The target is a leucine-rich repeat domain-containing protein from Shigella, possibly just one domain of it. The site is a run of short strands and loops toward the end of this sequence, where hydrophobic side chains mingle with polar ones.

Target sequence: MLPINNNFSLSQNSFYNTISGTYADYFSAWDKWEKQALPGEERDEAVSRLKECLINNSDELRLDRLNLSSLPDNLPAQITLLNVSYNQLTNLP

Starting minibinder, 74 residues: LRKVKIALKKGKGDDDDDGESILLLTIPLSPGPYIIIISNFTKDEVEQSLKENGITNYTLTEKDDQVYIKLYPN

A model of the two together, with the target as the first chain:
């Protein structure tokens, strides 16, 4: 179950900070990757899908048809299907 | 949970610096298959890359210009 912001307590806050820190690492890496987009790449849409996938704990990640030249280093770990068809993948980031 | 790294390469290494494509994925081995769907790779290119990464338990299906890569835990 994804963590949510609930009423605060010291122990609950420490738990949420740990999980939020994990999401923050993913989001930071994806935002950095987005800033490196080449003309025509839809990395803004890709980041939106990455964030939704992580927050919703989705099984599938569809990054096809976004003219991507690379993928970010960190993909959500819970997925079991990754579609990256119809892009321009040529090098790893 | 076990993770595997897969480097997908385009071509057979004949090209110097313009024909090589590398897609490095670190994927968890899970109880079910991990499926990667990609275009612009042939089944032979994917299979060679899987062998180079020591991956032996997989199935490959080519449909249109897509390759469906199903990776199974050992």
């Amino acid at each position: 179950m994804l963590p949510i912001n609930n009423n605060f307590s010291l122990s609950q806050n420490s738990f949420y900070n740990t999980i939020s820190g994990t999401y923050a690492d993913y989001f930071s890496a994806w935002d950095k990757w987005e800033k490196q987009a080449l003309p025509g790449e839809e990395r803004d849409e890709a980041v939106s899908r990455l964030k939704e996938c992580l927050i919703n704990n989705s099984d599938e990640l569809r990054l096809d048809r976004l003219n991507l030249s690379s993928l970010p280093d960190n993909l959500p770990a819970q997925i079991t299907l990754l579609n990256v068809s119809y892009n321009q993948l040529t090098n790893l980031p | 949970l076990r993770k595997v790294k897969i480097a997908l390469k385009k071509g057979k290494g004949d090209d110097d610096d313009d024909g090589e494509s590398i897609l490095l994925l670190t994927i968890p081995l899970s109880p079910g298959p991990y499926i990667i769907i990609i275009s612009n790779f042939t089944k032979d290119e994917v299979e060679q890359s899987l062998k180079e990464n020591g991956i032996t338990n997989y199935t490959l299906t080519e449909k249109d210009d897509q390759v469906y890569i199903k990776l199974y835990p050992n």

The binder's third strand pairs with the target backbone from T80 to S85, flanked by contacts from its second strand and from D65 and Q66. Every structure here is computed, and every effect rests on a prediction model's assessment of the interface, with nothing measured. Changes are always to the binder, and each variant is compared with the incumbent, the best design so far.

## Variant 1: Y34I

Y34, on the third strand, lies against target I79 and T80. Can Y34I be regarded as beneficial for engaging the target? Yes, it is predicted to be beneficial, and it becomes the incumbent.

I34 keeps the same neighbors. Elsewhere, binder S21 and F41 reach target T90, while contacts with target L71, L81 and L82 drop away. A compact, branched side chain may suit this strand position better and let the binder settle differently.

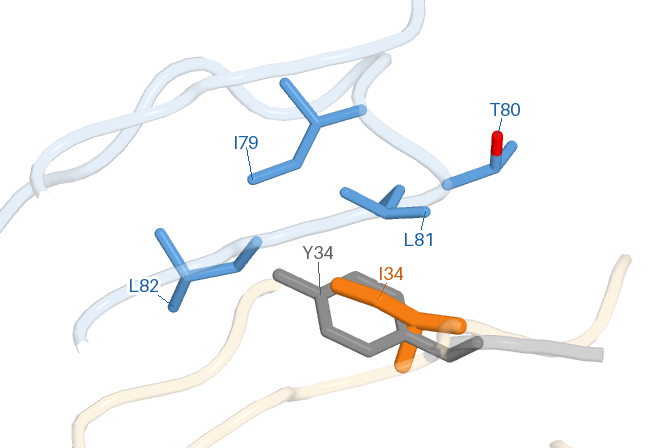
Y34I beside target I79, T80, L81 and L82, with the old side chain gray, the new one orange and target residues blue. Here and below, any dashes link polar atoms that lie close in one sampled model; the text counts only contacts that most of the models share.

## Variant 2: I36V

I36, also on the third strand, rests against target L82. Is I36V positive, negative or null for predicted affinity? Null, most likely, so I36 stays.

Valine still reaches L82. The missing methyl group seems dispensable when the side chain remains branched and hydrophobic.

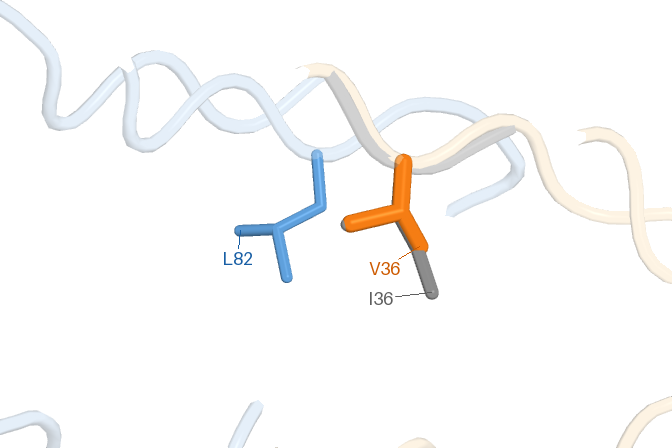
I36V beside target L82.

## Variant 3: P33T/I34Y

Loop residue P33 grazes target T80, and I34 meets I79 and T80. If the incumbent acquires P33T/I34Y, which way does modelled binding move? Downward, most likely.

Both replacements keep much the same contacts. The decline agrees with the earlier preference for isoleucine over tyrosine, though losing proline's rigidity may contribute.

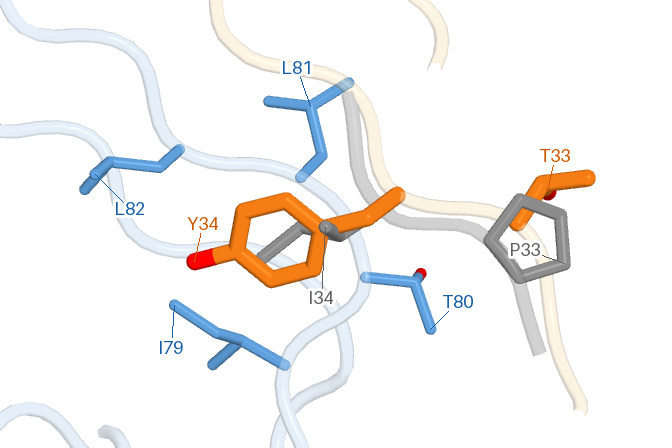
P33T/I34Y beside target I79, T80, L81 and L82.

## Variant 4: I37V/D65E

I37 touches target L81 and N83 while its backbone bonds to L82, V84 and S85. D65, in a loop, hydrogen-bonds to target Y86. With I37V/D65E swapped in, does the binder hold on any differently? Not really; the prediction is much as before, and the incumbent stays.

V37 loses L81 but retains most of the backbone pairing, and E65 lets go of Y86. Either these contacts matter little, or a new bond from binder K3 to target N74 compensates.

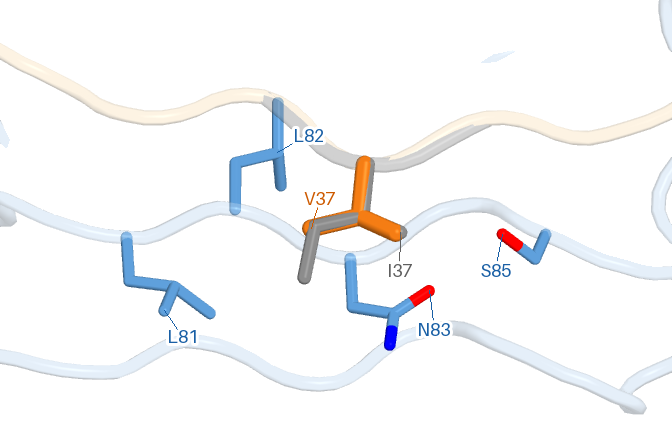
I37V beside target L81, L82, N83 and S85.

## Variant 5: S21W/I37V

S21, on the second strand, hydrogen-bonds to the backbone of target T90, and I37 meets L81 and N83. Would S21W/I37V strengthen the grip? No, predicted binding stays roughly where it is.

W21 trades the hydrogen bond for contact with target T90 and N91, and V37 again loses L81. There appears to be room for a large ring here, without a net reward.

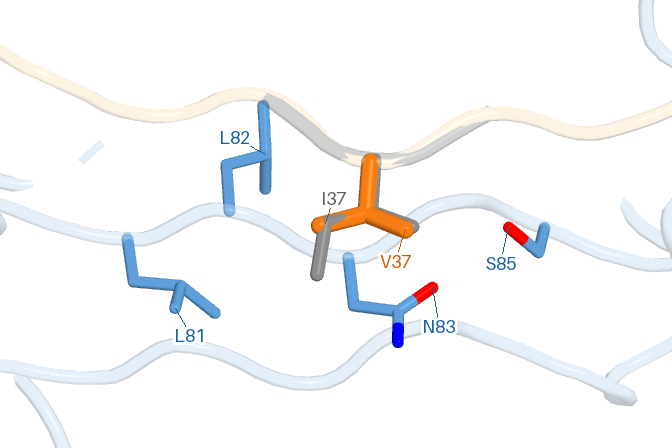
I37V beside target L81, L82, N83 and S85.

## Variant 6: I37M

Now I37, with its contacts to target L81 and N83, changes alone. Is computed binding up, down or flat after I37M? Flat.

Methionine preserves those contacts and the backbone bonds. This position probably contributes mainly through its backbone, leaving latitude in the side chain.

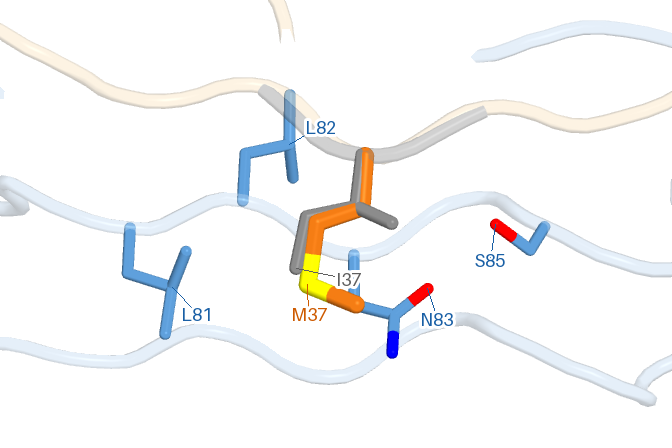
I37M beside target L81, L82, N83 and S85.

## Variant 7: L1I/I22M

L1, at the binder's tip, touches target A77, and I22, on the second strand, touches L92. Can L1I/I22M be counted as beneficial? No, it is predicted to be inconsequential.

I1 keeps A77, while M22 only brushes target L89 and L92. Both swaps preserve hydrophobic character, which may be why little changes.

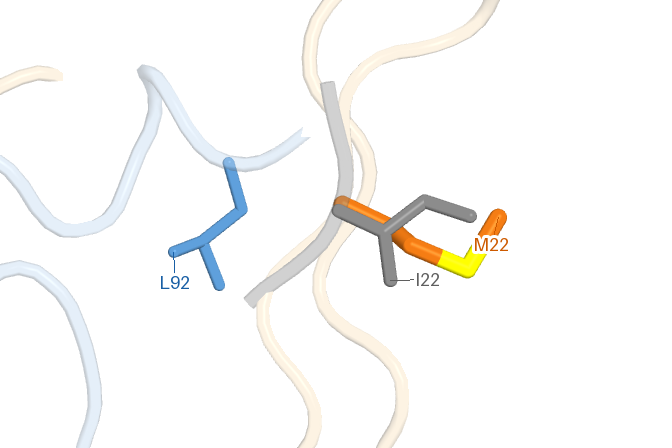
I22M beside target L92.

## Variant 8: L1M

L1 still sits against target A77. How should we rate L1M for predicted affinity: positive, negative or null? Null, most likely.

M1 makes the same contact. Leucine, isoleucine and methionine seem interchangeable at this chain end.

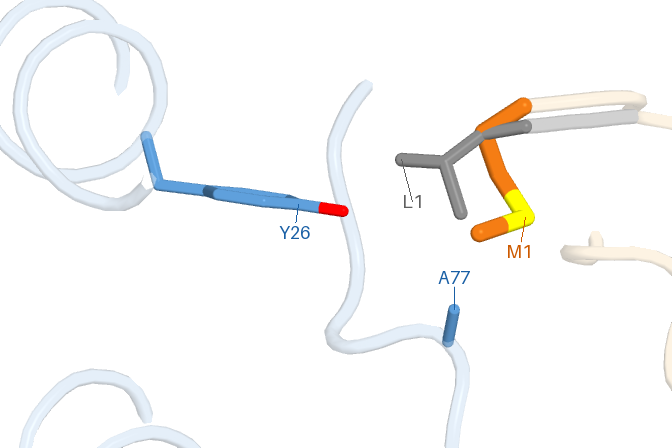
L1M beside target Y26 and A77.

## Variant 9: R2P/G32K

R2 and G32 are loop residues without a lasting hold on the target. Suppose the incumbent acquires R2P/G32K: where does modelled binding go? Upward, most likely, and this becomes the incumbent.

K32 now lies against target T80, while P2 stays out of the interface. Lysine's long chain offers surface that glycine lacks, and proline may stiffen the binder's tip, but their contributions cannot be separated.

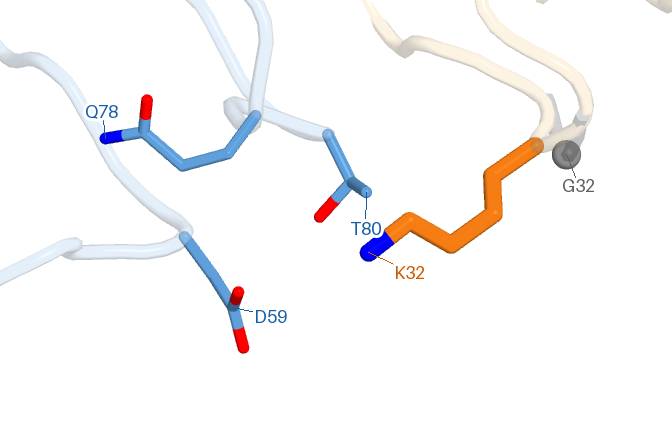
G32K beside target D59, Q78 and T80.

## Variant 10: L23W/I37Q

L23, on the second strand, touches target L89, and I37 touches L81 and N83. Does swapping in L23W/I37Q alter the hold? Not really; it is expected to stay the same.

W23 spreads across target S69, S70, L71, V84, N87 and L89, bonding to the S69 backbone. Q37 gives up L81, hydrogen-bonds to N83 and keeps the strand pairing. The changes may offset each other, but a wider footprint does not guarantee a better prediction.

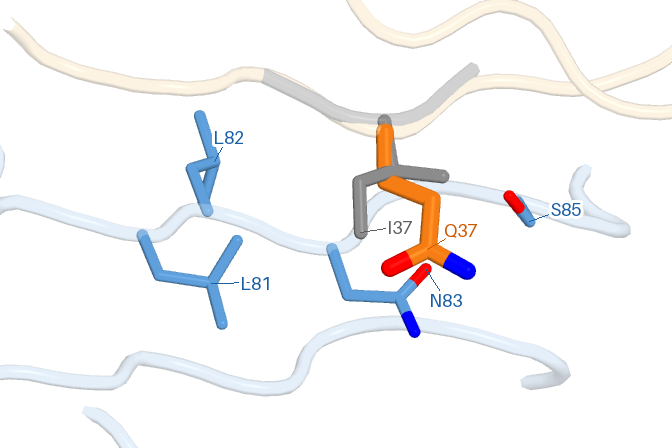
I37Q beside target L81, L82, N83 and S85.

## Variant 11: I22V

In this incumbent, I22 only skims target L89. Would I22V tighten the grip? No, computed binding remains about level, so I22 stays.

V22 forms a backbone hydrogen bond with target T90, and binder L23 regains target L71. Those additions are apparently insufficient by themselves.

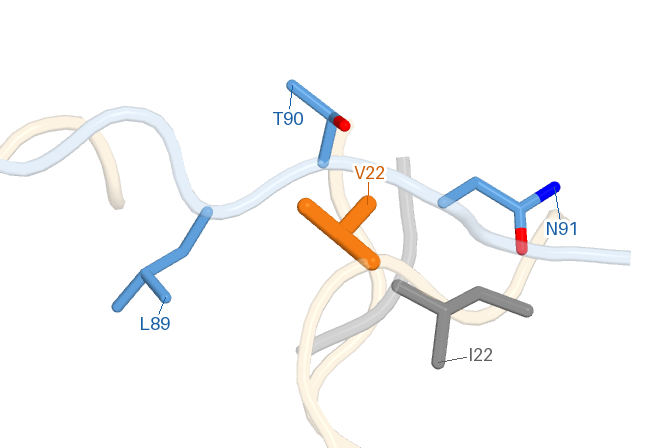
I22V beside target L89, T90 and N91.

## Variant 12: S30D/Q66M

Loop residue S30 grazes target A77. Q66, on the fifth strand, hydrogen-bonds to target S85 and lies against it and Y86. After S30D/Q66M, is predicted binding up, down or flat? Down.

D30 drifts out of contact. M66 still touches S85 and Y86 but lacks glutamine's hydrogen bond, and binder I37 also loses a bond to S85. Leaving this serine less well partnered is a plausible cause, though the new charge at position 30 could matter too.

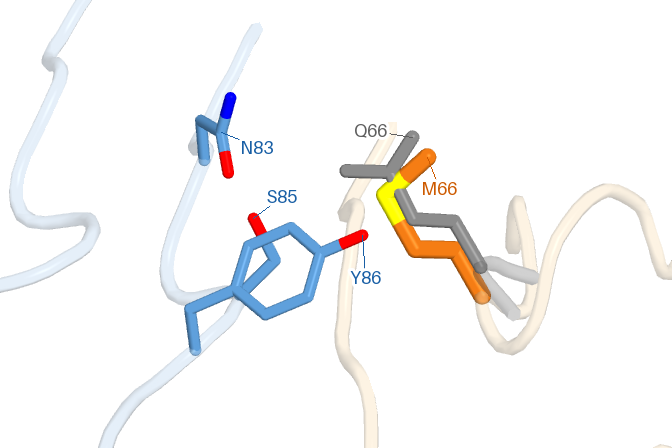
Q66M beside target N83, S85 and Y86.

## Variant 13: S39G/Q66T

S39, on the third strand, touches target S85 and Y86 and bonds to the Y86 backbone. Q66 holds the same pair. Can S39G/Q66T be regarded as beneficial? No, it is predicted to be detrimental.

G39 and T66 retain only glancing contact, and binder D65 releases Y86 as well. Shortening both side chains seems to dismantle the polar network here, although neither can be blamed alone.

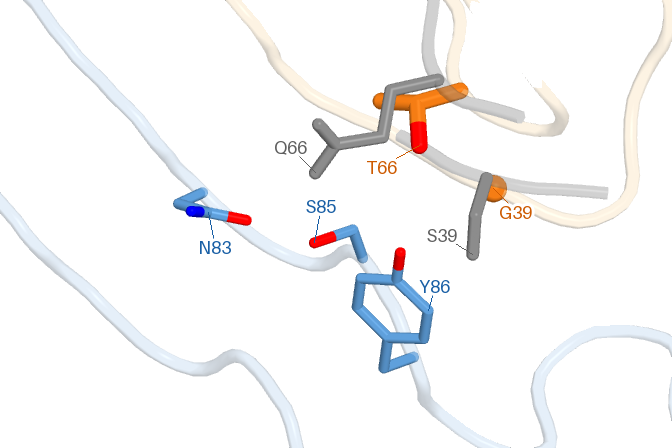
S39G/Q66T beside target N83, S85 and Y86.

## Variant 14: I35Q/F41N

I35 pairs through its backbone with target T80 and L82, and loop residue F41 rests on T90. Is I35Q/F41N positive, negative or null for modelled affinity? Negative, most likely.

Q35 keeps the pairing, N41 leaves the target, and binder I37 loses target L81. With the backbone bonds intact, the cost may come from replacing hydrophobic side chains with polar ones.

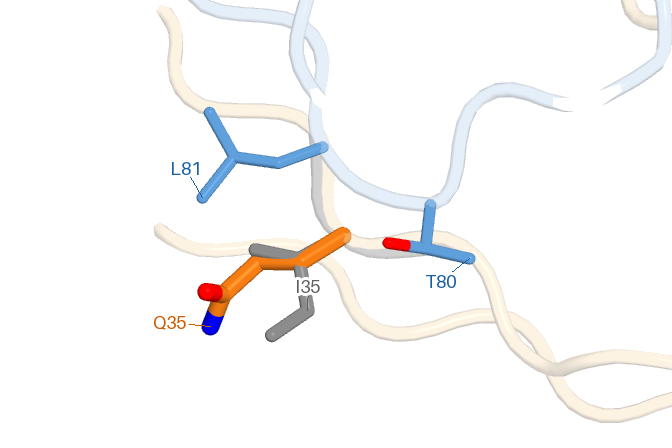
I35Q beside target T80 and L81.

## Variant 15: K32H/I34N

K32 touches target T80, and I34 touches I79 and T80. If the incumbent takes on K32H/I34N, which way does predicted binding move? Steeply downward, most likely.

H32 loses its contact and N34 scarcely reaches either partner. Binder I36 also comes away from target L82. Asparagine is polar and poorly suited to strands, so it may loosen this end of the pairing, with histidine possibly adding to the damage.

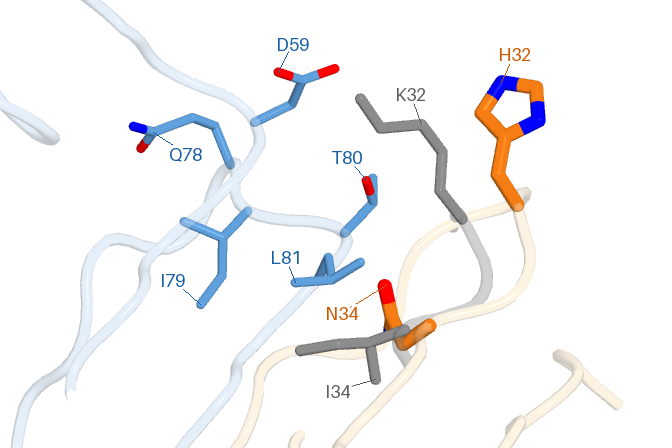
K32H/I34N beside target D59, Q78, I79, T80 and L81.

## Variant 16: I35V/F41I

We return to I35, paired with target T80 and L82, and F41, against T90. With I35V/F41I, does the binder hold on differently? Not really; the computed hold is about the same.

V35 keeps the backbone bonds, and I41 loses T90. That loss alone is therefore unlikely to explain the decline with I35Q/F41N. Hydrophobic character at one or both positions is the better candidate.

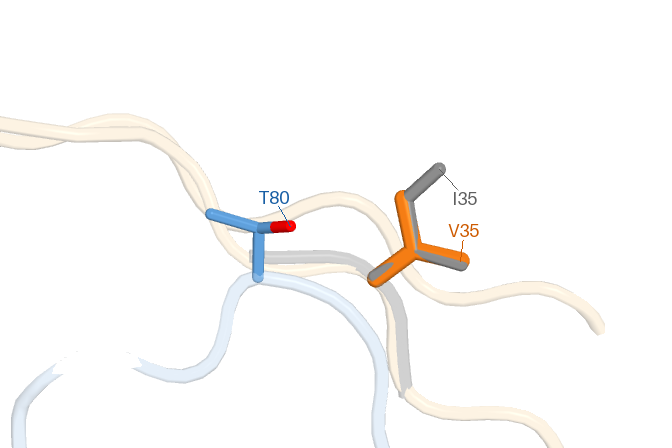
I35V beside target T80.

## Variant 17: P33A/I36E

P33 lightly touches target T80, and I36 rests against L82. Would P33A/I36E strengthen the grip? No, it is predicted to weaken it greatly.

The complex has no reliable predicted arrangement, so new contacts cannot be read. A charged glutamate beside leucine is a reasonable suspect, given that valine is tolerated there, but proline is removed too.

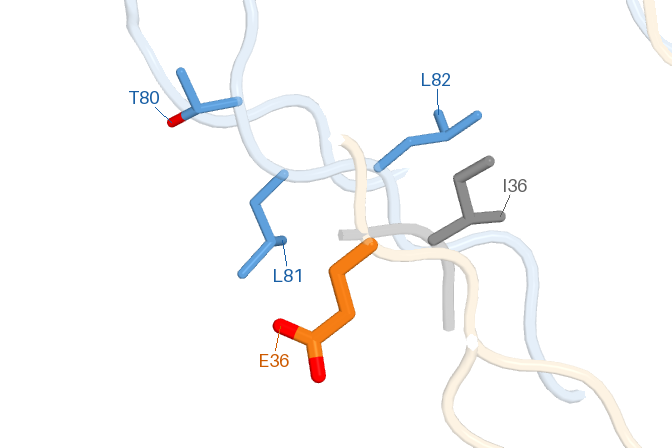
I36E laid onto the earlier design's pose, beside target T80, L81 and L82.

## Variant 18: I38H/S39I

On the third strand, I38 meets target V84, while S39 bonds to the Y86 backbone. Up, down or flat for modelled binding after I38H/S39I? Far down.

Again the binder cannot be placed with confidence. Histidine brings a polar ring to a hydrophobic contact, and isoleucine replaces a small hydrogen-bonding group with bulk. Either could disrupt the pairing.

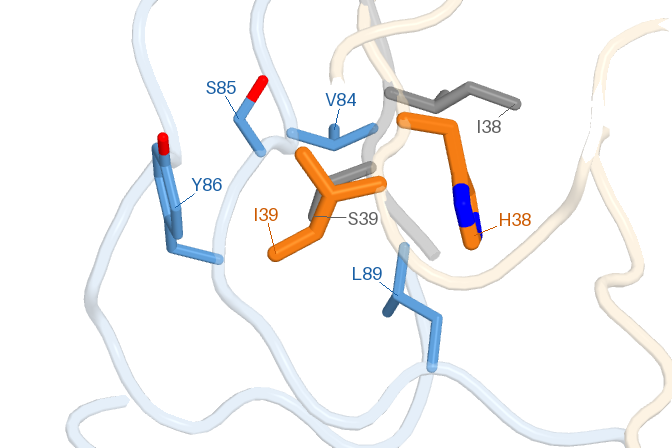
I38H/S39I beside target V84, S85, Y86 and L89.

## Variant 19: I22V/I38V

I22 skims target L89, and I38 lies against V84. Can I22V/I38V be regarded as beneficial? Yes, it is predicted to be, and it becomes the incumbent.

V38 only brushes target V84 and S85. V22 bonds to the T90 backbone and nestles against T90 and L92, while binder E20 pairs with target L92 and binder S21 bonds to target N91. Since I22V alone is flat, the gain appears to need I38V, alone or in combination. The smaller side chain may let the second strand draw closer.

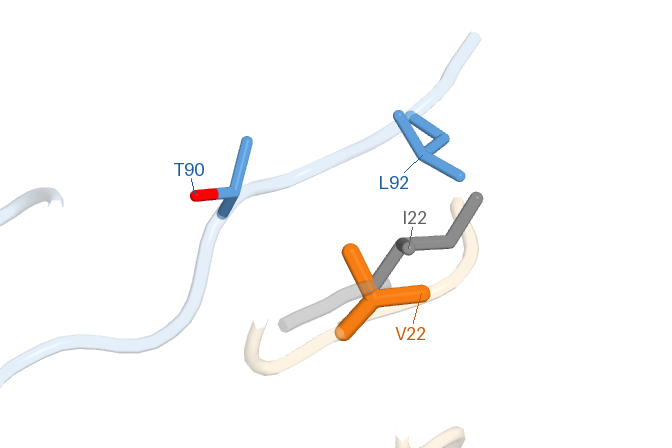
I22V beside target T90 and L92.

## What the target wants

The best design carries R2P/I22V/G32K/Y34I/I38V. Its modelled interface is confident, and its predicted binding is far better than the starting design's.

Final sequence: LPKVKIALKKGKGDDDDDGESVLLLTIPLSPKPIIIIVSNFTKDEVEQSLKENGITNYTLTEKDDQVYIKLYPN

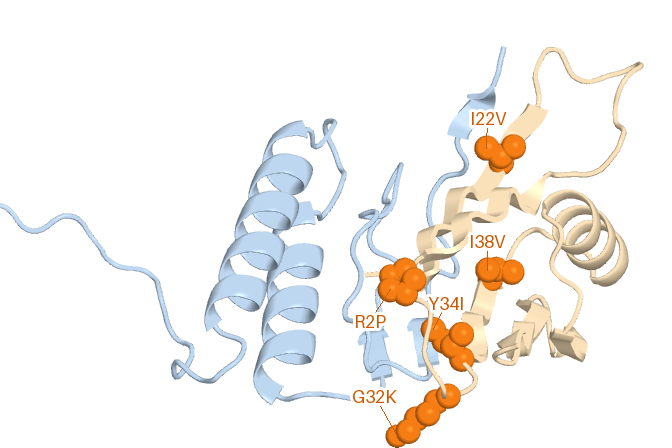
The final complex, with the target pale blue, the binder pale orange and side chains that differ from the start as orange spheres.

The predictions favor backbone pairing in two places: binder I35 and I37 along target T80 to S85, and binder E20 and V22 along target T90 to L92. They favor compact hydrophobic side chains on the third strand, with isoleucine at 34, isoleucine or valine at 35 and 36, and valine at 38 together with valine at 22. Position 37 is more permissive, accepting valine, methionine or glutamine.

Around target S85 and Y86, the predictions favor keeping the hydrogen-bonding S39 and Q66. Binder K32 is worth retaining beside target T80, though its benefit is seen only alongside P2.

Avoid tyrosine at 34, polar or charged replacements at 34, 35, 36 and 38, and the loss of hydrogen bonding at 39 and 66. Apart from the tyrosine, these warnings come from paired changes, so they are firmer as a pattern than for any single residue.